# Notebook: a helical minibinder against a Xenorhabdus phage protein

The target is a phage protein from Xenorhabdus; the sequence used may be one domain of it.

Target sequence: MNKYIVTYNGFSNTNTCLVSTQVAIDIDMNNNLAAQFLTILEDNALVHAQELDGNVTRVSVVGIYKL

Starting binder, 83 residues: SEELIEFMYNAYSELRDAILKGEEKDADKYVEELKGLTDNEILIDVVRRFAEAYKEAIKTGRKQQGLQDLQSYITVFLFLVLN

Predicted starting complex, target first:
Amino acid sequence: MNKYIVTYNGFSNTNTCLVSTQVAIDIDMNNNLAAQFLTILEDNALVHAQELDGNVTRVSVVGIYKL
Amino acid sequence: SEELIEFMYNAYSELRDAILKGEEKDADKYVEELKGLTDNEILIDVVRRFAEAYKEAIKTGRKQQGLQDLQSYITVFLFLVLN
Repeated sequence: MNKYIVTYNGFSNTNTCLVSTQVAIDIDMNNNLAAQFLTILEDNALVHAQELDGNVTRVSVVGIYKL
Repeated sequence: SEELIEFMYNAYSELRDAILKGEEKDADKYVEELKGLTDNEILIDVVRRFAEAYKEAIKTGRKQQGLQDLQSYITVFLFLVLN
């Protein structure tokens, strides 16, 4: 299990930045397809962003830190 | 690797400038070029998404969103190469 801190921006449907924060993500690299790495990061960030502000429709990853 | 870093910087610079100028480029060539440099499927997927973000920006005219997406994908790419 690999642990990451992912910094991201979350945007509205009018491209307004509504959330700028980070989320801790655990990824089991042994059980995930290599092509799923970016999807896992973005999906986790989007869920986290929408819990903070339901108007977020899109996220952009701006930093990754491996713990 | 310096070769992967140079590849990504050149691709980013070219497609960023193309978005700013509204110029059409064959962004899929970068996916093929990367396949000649590495077998890393994560890196290939990142550049595939990078190329698609460029195409979406040209198609829709949403330049700022496209620039944000290109910056995000080069950030992810460089993290993966350097770590």

All structures here are computed, and every change in binding is a prediction, not a measurement.

## Helix 4 over the strands, helix 3 over the target's helix

Trial 1 combines p.Gln68Asn + p.Phe79Ala, both on the binder's helix 4. In the starting design, Gln68 rests against target Phe11 and hydrogen-bonds to target Arg58. Phe79 lies against target Tyr4, Ile64 and Lys66. According to the structural model, p.Gln68Asn + p.Phe79Ala decreases binding to the target, and the starting design remains the parent sequence. The model does not settle where either new side chain sits. Both are shorter than the originals, so lost reach is a plausible cause, but the pair cannot be separated.

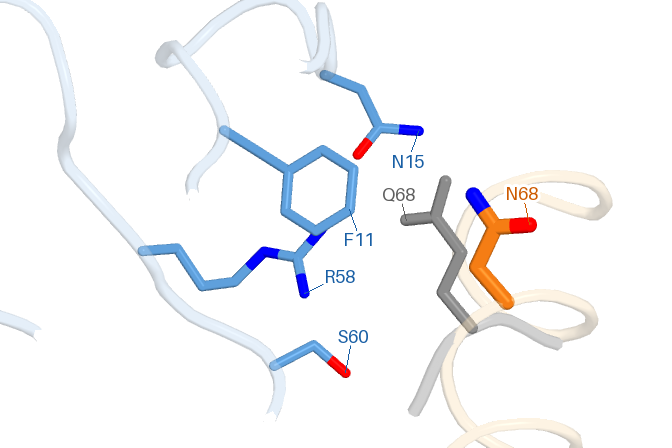
Close-up of p.Gln68Asn near target residues Phe11, Asn15, Arg58 and Ser60, with the old side chain gray, the new one orange and the target's residues blue. The close-ups each come from a single predicted structure, whose polar contacts are dashed; the text counts only contacts that most of the models share.

Trial 2 makes one substitution on helix 3, p.Asp45His. Asp45 only grazes target Ala35 and Leu38, two nonpolar residues on a target helix. Under the p.Asp45His variant, interaction with the target is predicted to be strongly favoured, and His45 enters the parent sequence. His45 now sits firmly against Ala35 and Leu38. Nearby, Ser72 gains contact with Val61, Tyr73 a hydrogen bond to Glu42, and Val76 contact with Phe37, while Arg49 loses its hydrogen bond to Thr39. An aromatic ring probably suits this nonpolar patch better than a small, charged carboxylate.

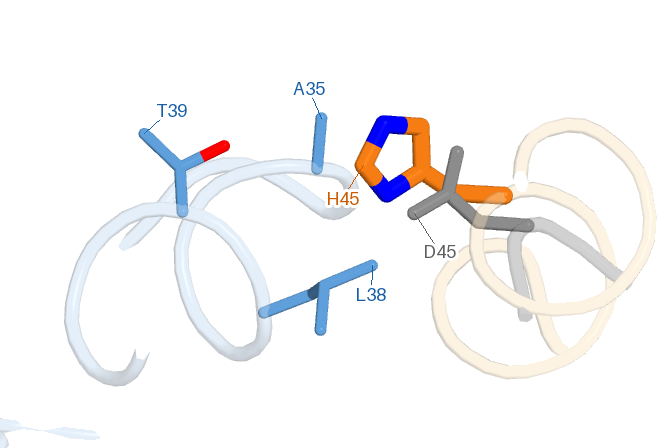
Close-up of p.Asp45His beside target residues Ala35, Leu38 and Thr39.

Trial 3 returns to helix 4 with p.Gln65Lys. Gln65 lies against target Arg58. Applied to the parent sequence, p.Gln65Lys is predicted to disfavor binding, so Gln65 stays. Lys65 still touches Arg58, but now two positive charges are close together, and their repulsion likely costs something. Ser72 also loses Val61, and Tyr73 its hydrogen bond to Glu42.

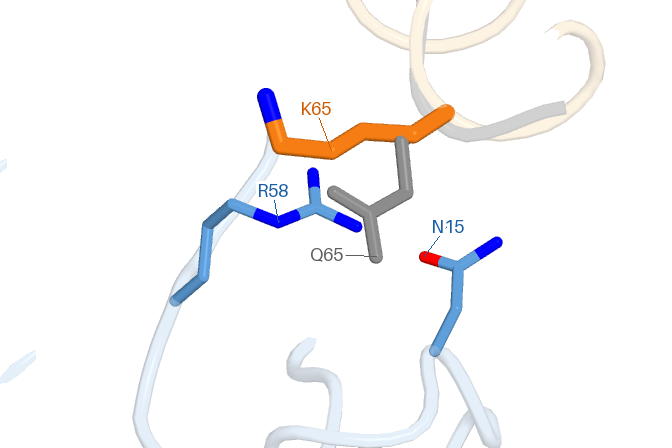
Close-up of p.Gln65Lys near target residues Asn15 and Arg58.

Trial 4 is p.Ser72Pro, in the middle of the helix 4 contact surface. Ser72 touches target Ser60 and Val61, and its side chain hydrogen-bonds to the backbone of Val61. Predicted binding strength for the p.Ser72Pro variant seems far lower than for the parent sequence, which is kept. No reliable placement emerges for Pro72. Proline has no hydroxyl to replace serine's hydrogen bond and tends to disrupt helices; either could explain the large loss.

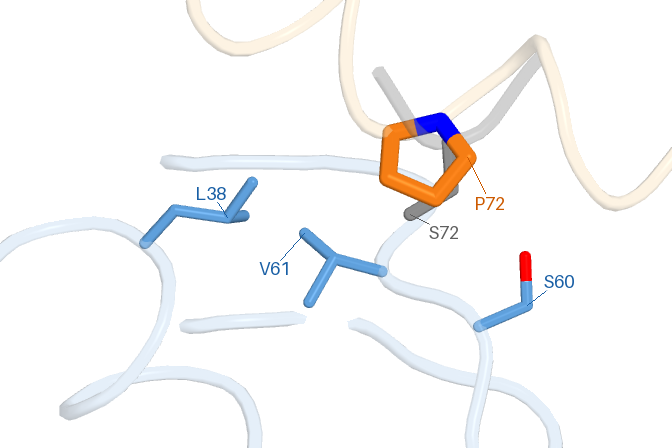
Close-up of p.Ser72Pro near target residues Leu38, Ser60 and Val61.

Trial 5 joins p.Phe79Asp + p.Leu80Glu, toward the end of helix 4. In the parent sequence Phe79 touches target Tyr4, Phe37, Ile64 and Lys66, and Leu80 touches Phe37. The binder with p.Phe79Asp + p.Leu80Glu should bind the target much less avidly than the parent sequence, which stands. The contacts of both new residues are left unresolved. Placing two acids where the target offers mostly hydrophobic surface is the likely problem, though the share owed to each is unknown.

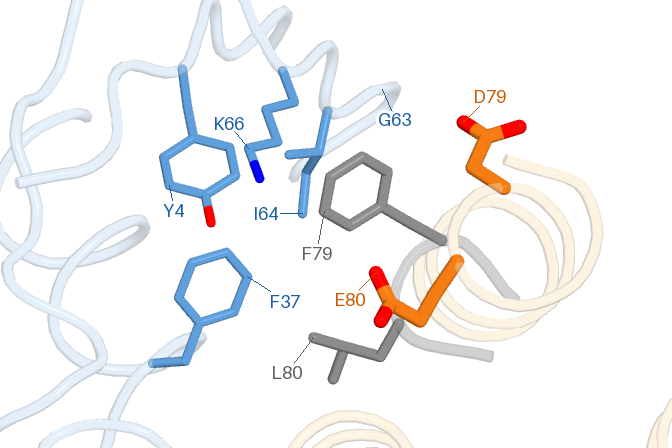
Close-up of p.Phe79Asp + p.Leu80Glu near target residues Tyr4, Phe37, Gly63, Ile64 and Lys66.

## The helix 3 arginine and the neighbouring edge

Trial 6 is p.Arg49Lys on helix 3. Arg49 lies along target Leu38 and forms a salt bridge with target Glu42. Here is the call for p.Arg49Lys: predicted binding is sharply down, and Arg49 is retained. Lys49 keeps the contact with Leu38, but the salt bridge is no longer seen. Positive charge alone therefore appears insufficient here; losing the ion pair may account for the drop.

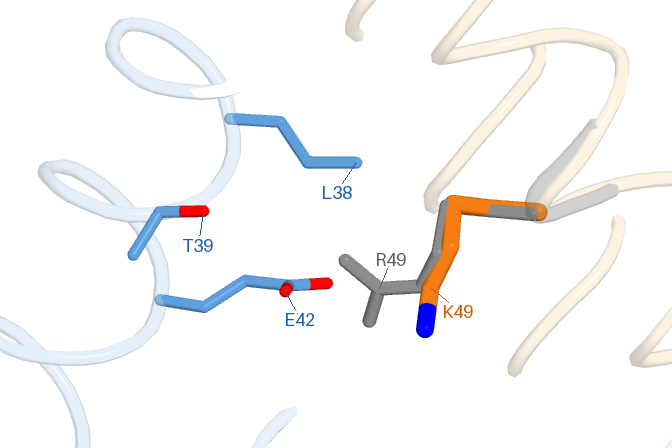
Close-up of p.Arg49Lys near target residues Leu38, Thr39 and Glu42.

Trial 7 pairs p.His45Thr on helix 3 with p.Gln65Trp on helix 4. His45 covers target Ala35 and Leu38; Gln65 lies against target Arg58. According to the structural model, p.His45Thr + p.Gln65Trp greatly decreases binding to the target, and the parent sequence is unchanged. Neither replacement has a dependable position. Threonine is smaller than histidine and lacks its ring, so cover over Ala35 and Leu38 may be lost, but the tryptophan could be equally to blame.

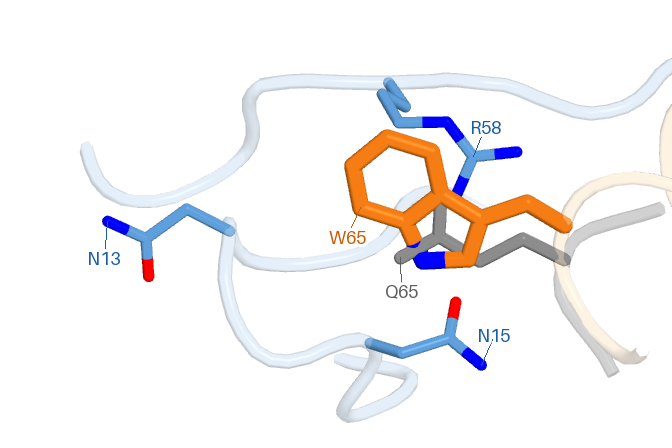
Close-up of p.Gln65Trp near target residues Asn13, Asn15 and Arg58.

## Helix 1 and the rim of helix 4

Trial 8 brings together p.Glu6Asn on helix 1 and p.Gln71Arg on helix 4. Glu6 has no lasting contact with the target, and Gln71 makes only a marginal one with Val61. Under the p.Glu6Asn + p.Gln71Arg variant, interaction with the target is predicted to be favoured, and both substitutions join the parent sequence. Neither Asn6 nor Arg71 holds a stable target contact, so the contacts do not explain the gain, nor show which substitution brings it.

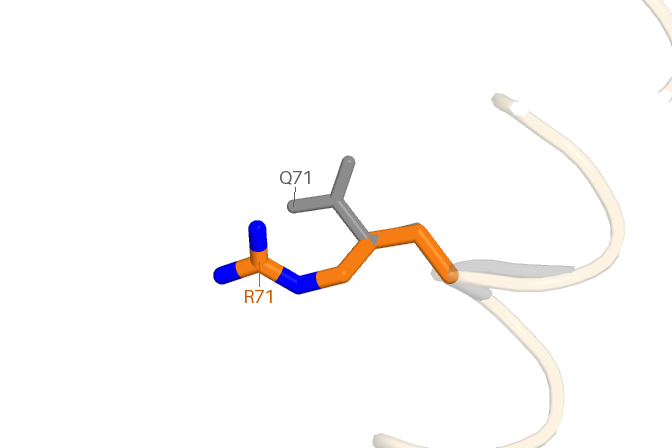
Close-up of p.Gln71Arg, with no target residue close enough to be drawn.

## Back to the two contacting helices

Trial 9 combines p.Ile42Phe on helix 3 with p.Asp69Glu on helix 4. Ile42 touches target Ala34 and Phe37, while Asp69 forms a salt bridge with target Arg58. Applied to the parent sequence, p.Ile42Phe + p.Asp69Glu is predicted to disfavor binding strongly, and neither is kept. Phe42 retains both contacts and adds Met29, and Glu69 retains the salt bridge. Elsewhere, however, Val46 loses Leu38, Ser72 loses Val61 and Val76 loses Phe37. The added bulk may disturb the surrounding fit, though which side chain is responsible remains open.

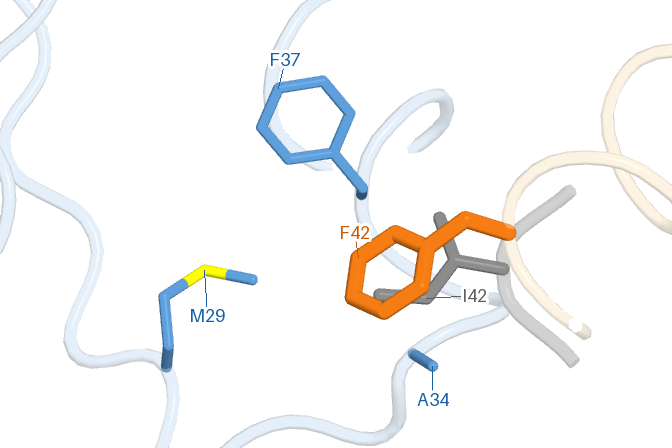
Close-up of p.Ile42Phe near target residues Met29, Ala34 and Phe37.

Trial 10 carries p.Arg49Gln + p.Ser72Tyr. Arg49 holds Leu38 and the salt bridge with Glu42; Ser72 touches Ser60 and Val61 and hydrogen-bonds to the backbone of Val61. Predicted binding strength for the p.Arg49Gln + p.Ser72Tyr variant seems far lower than for the parent sequence, which carries on. The model gives no trustworthy contacts for either new residue. Glutamine has no charge to pair with Glu42, and tyrosine is much bulkier than serine; the trial cannot weigh one against the other.

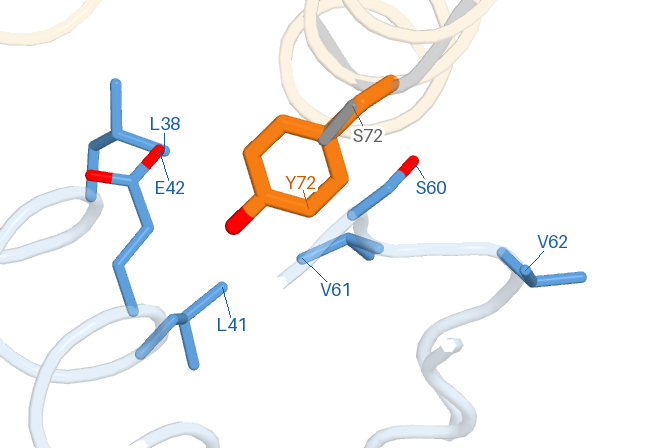
Close-up of p.Ser72Tyr, the variant laid onto the earlier design's pose, near target residues Leu38, Leu41, Glu42, Ser60, Val61 and Val62.

Trial 11 places p.Gln68Met + p.Ser72Glu on helix 4. Gln68 touches Phe11 and hydrogen-bonds to Arg58, one helical turn from Ser72 with its contacts to Ser60 and Val61. The binder with p.Gln68Met + p.Ser72Glu should bind the target much less avidly than the parent sequence, which is left as it was. Both new side chains are uncertain in position. Methionine cannot replace glutamine's side-chain hydrogen bond, and glutamate brings size and charge to serine's place; the blame may be shared.

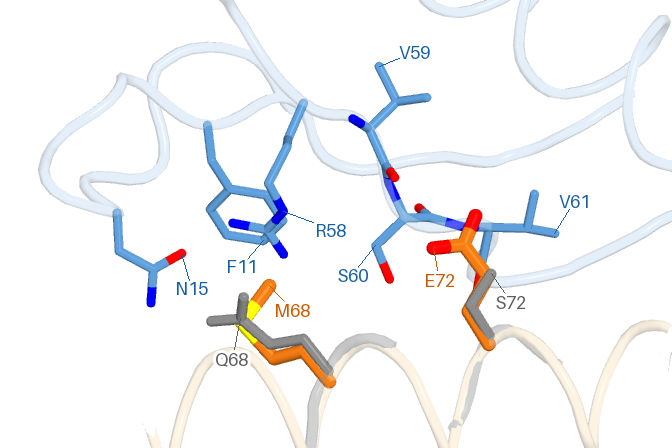
Close-up of p.Gln68Met + p.Ser72Glu, the variant laid onto the earlier design's pose, near target residues Phe11, Asn15, Arg58, Val59, Ser60 and Val61.

Trial 12 is p.Tyr9Arg on helix 1, where Tyr9 has no consistent contact with the target. Here is the call for p.Tyr9Arg: predicted binding is up, and Arg9 becomes part of the parent sequence. Arg9 makes no consistent target contact either, so the interface offers no explanation for the improvement.

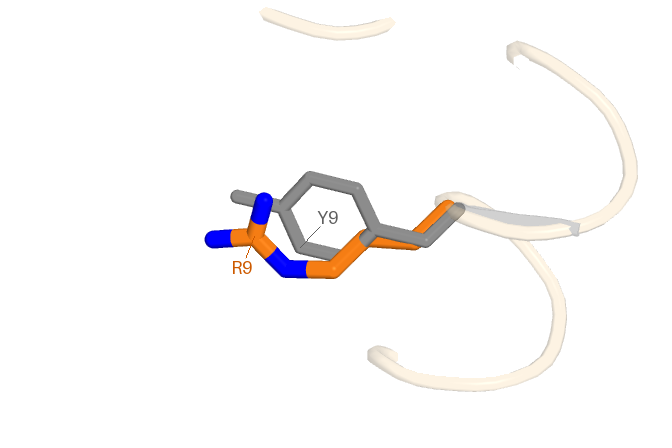
Close-up of p.Tyr9Arg, with no target residue close enough to be drawn.

## Arg49 again, alone and in company

Trial 13 is p.Arg49Pro, replacing the residue that touches Leu38 and pairs with Glu42. According to the structural model, p.Arg49Pro greatly decreases binding to the target, so Arg49 stays. Pro49 has no stable target contact. Ile42 loses Phe37, and Ser72 loses Ser60 and Val61. New contacts appear from Gln64 to Asn15, from the backbone of Gln68 to Ser60, and from Thr75 to the backbone of Val61, but they do not seem to compensate. The missing salt bridge is a likely cause.

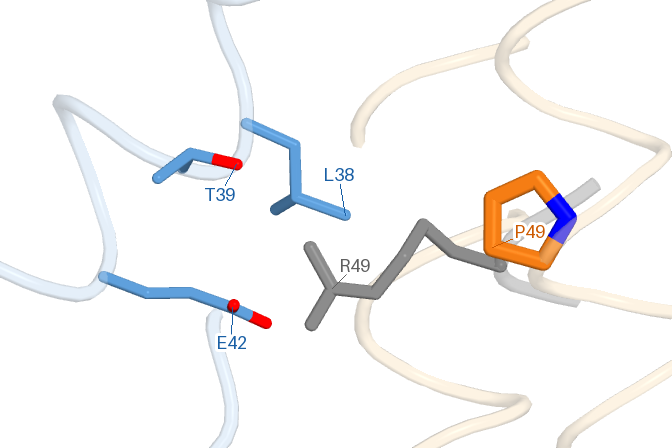
Close-up of p.Arg49Pro near target residues Leu38, Thr39 and Glu42.

Trial 14 couples p.Arg49Asp with p.Phe79Gln. Arg49 has its salt bridge to Glu42, and Phe79 its contacts with Tyr4, Phe37, Ile64 and Lys66. Under the p.Arg49Asp + p.Phe79Gln variant, interaction with the target is predicted to be strongly disfavoured, and the parent sequence holds. Neither new side chain is placed with assurance. Aspartate would set like charge near Glu42, and glutamine is a polar stand-in for an aromatic ring; their separate costs are unknown.

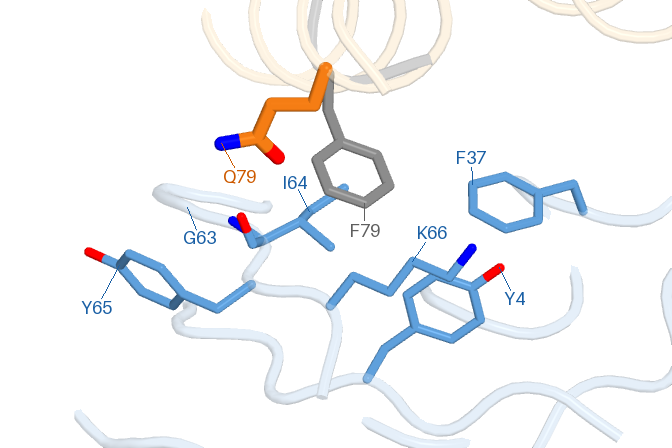
Close-up of p.Phe79Gln, the variant laid onto the earlier design's pose, near target residues Tyr4, Phe37, Gly63, Ile64, Tyr65 and Lys66.

Trial 15 is p.Arg49Tyr, on its own. Arg49 again starts with Leu38 and Glu42 as partners. Applied to the parent sequence, p.Arg49Tyr is predicted to disfavor binding strongly, and it is dropped. Tyr49 still touches Leu38, but has no charge to pair with Glu42, which probably matters most. Ile42 also loses Phe37, and Val76 loses Val61 and Ile64, despite new contacts from Gln68, Arg71 and Thr75 to Ser60, Val62 and Gly63.

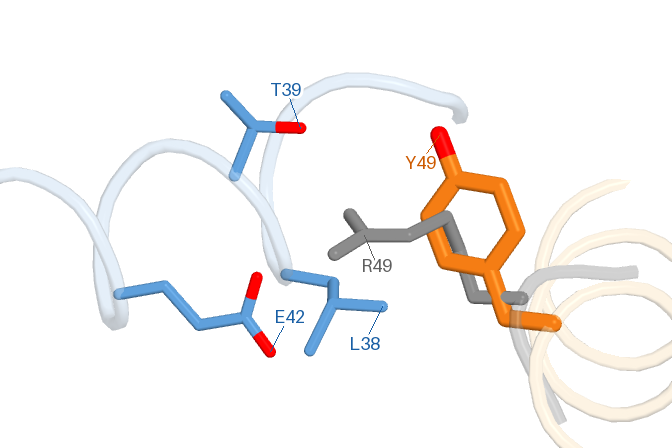
Close-up of p.Arg49Tyr near target residues Leu38, Thr39 and Glu42.

## The ends of the contact surface

Trial 16 unites p.Ile42Glu on helix 3 and p.Gln68Glu on helix 4. Ile42 touches Ala34 and Phe37; Gln68 touches Phe11 and hydrogen-bonds to Arg58. Predicted binding strength for the p.Ile42Glu + p.Gln68Glu variant seems level with the parent sequence, which is not replaced. Glu42 of the binder touches Ala35 and Phe37, and its side chain hydrogen-bonds to the backbone of Gln36 and Phe37. Glu68 keeps Phe11 but not the hydrogen bond to Arg58. The new polar contacts may offset what is lost.

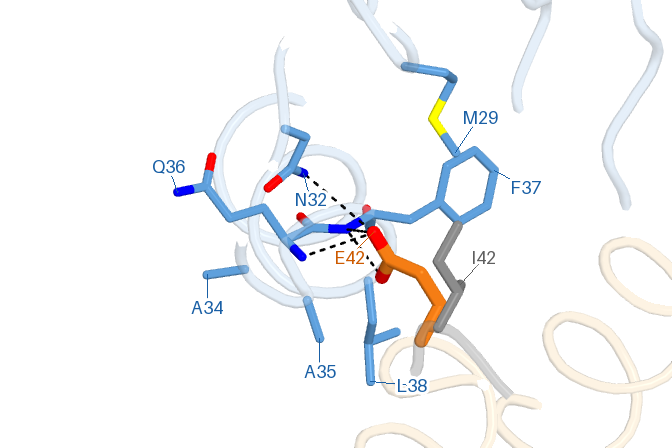
Close-up of p.Ile42Glu near target residues Met29, Asn32, Ala34, Ala35, Gln36, Phe37 and Leu38.

Trial 17 is p.Gln65Arg on helix 4, where Gln65 touches target Asn15 and Arg58. The binder with p.Gln65Arg should bind the target about as avidly as the parent sequence, which again stays. Arg65 sits close to the like charge of Arg58, yet its side chain hydrogen-bonds to the backbone of Asn13, which may balance the repulsion. Thr75 also gains Val62.

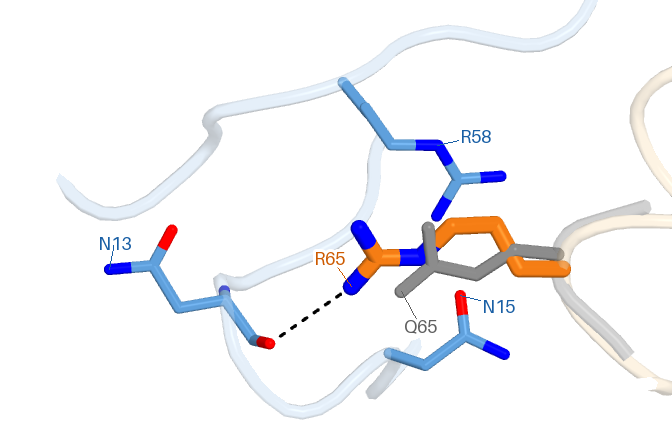
Close-up of p.Gln65Arg near target residues Asn13, Asn15 and Arg58.

The overall best is therefore the parent sequence after Trial 12, carrying p.Glu6Asn + p.Tyr9Arg + p.Asp45His + p.Gln71Arg. It is predicted to bind far better than the starting design.

Final binder: SEELINFMRNAYSELRDAILKGEEKDADKYVEELKGLTDNEILIHVVRRFAEAYKEAIKTGRKQQGLQDLRSYITVFLFLVLN

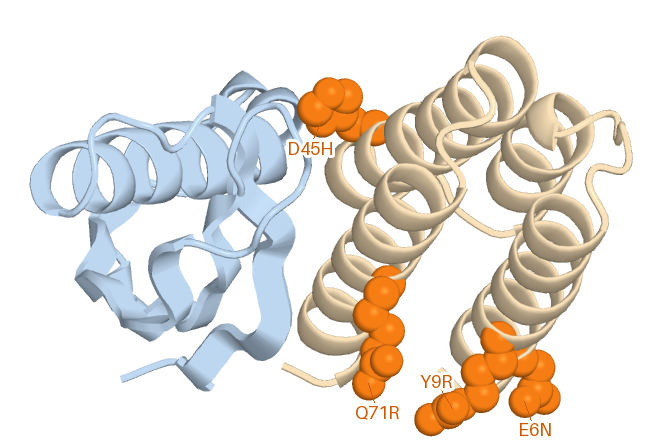
The whole final complex, target pale blue and binder pale orange, with side chains that differ from the start as orange spheres.

## What this target wants from a binder

The predictions favor two neighbouring helices, one against the target's helix and the other reaching across to its strands.

On helix 3, position 49 calls for arginine, which touches Leu38 and pairs with Glu42. Lysine, proline and tyrosine each fare far worse alone, so neither charge nor an aromatic ring is enough by itself. Position 45 favors histidine over aspartate against Ala35 and Leu38. Position 42 accepts isoleucine, and perhaps glutamate, which was tried only alongside another change; phenylalanine is doubtful for the same reason.

On helix 4, position 72 favors small, polar serine. Proline is clearly disfavored, while tyrosine and glutamate look poor only in combinations. Position 79 appears to want a large aromatic side chain, and Leu80 a hydrophobic one, though no trial isolates either. Near Arg58, Asp69 supplies a fitting opposite charge. Gln65 does well there; lysine is worse, but arginine is tolerated, so positive charge is a risk rather than a bar. Gln68 offers a useful hydrogen bond, yet its replacements were never tested alone.

Finally, the gains that came with changes at positions 6, 9 and 71 have no visible contact behind them. They are worth keeping in this design, but they do not support a general rule.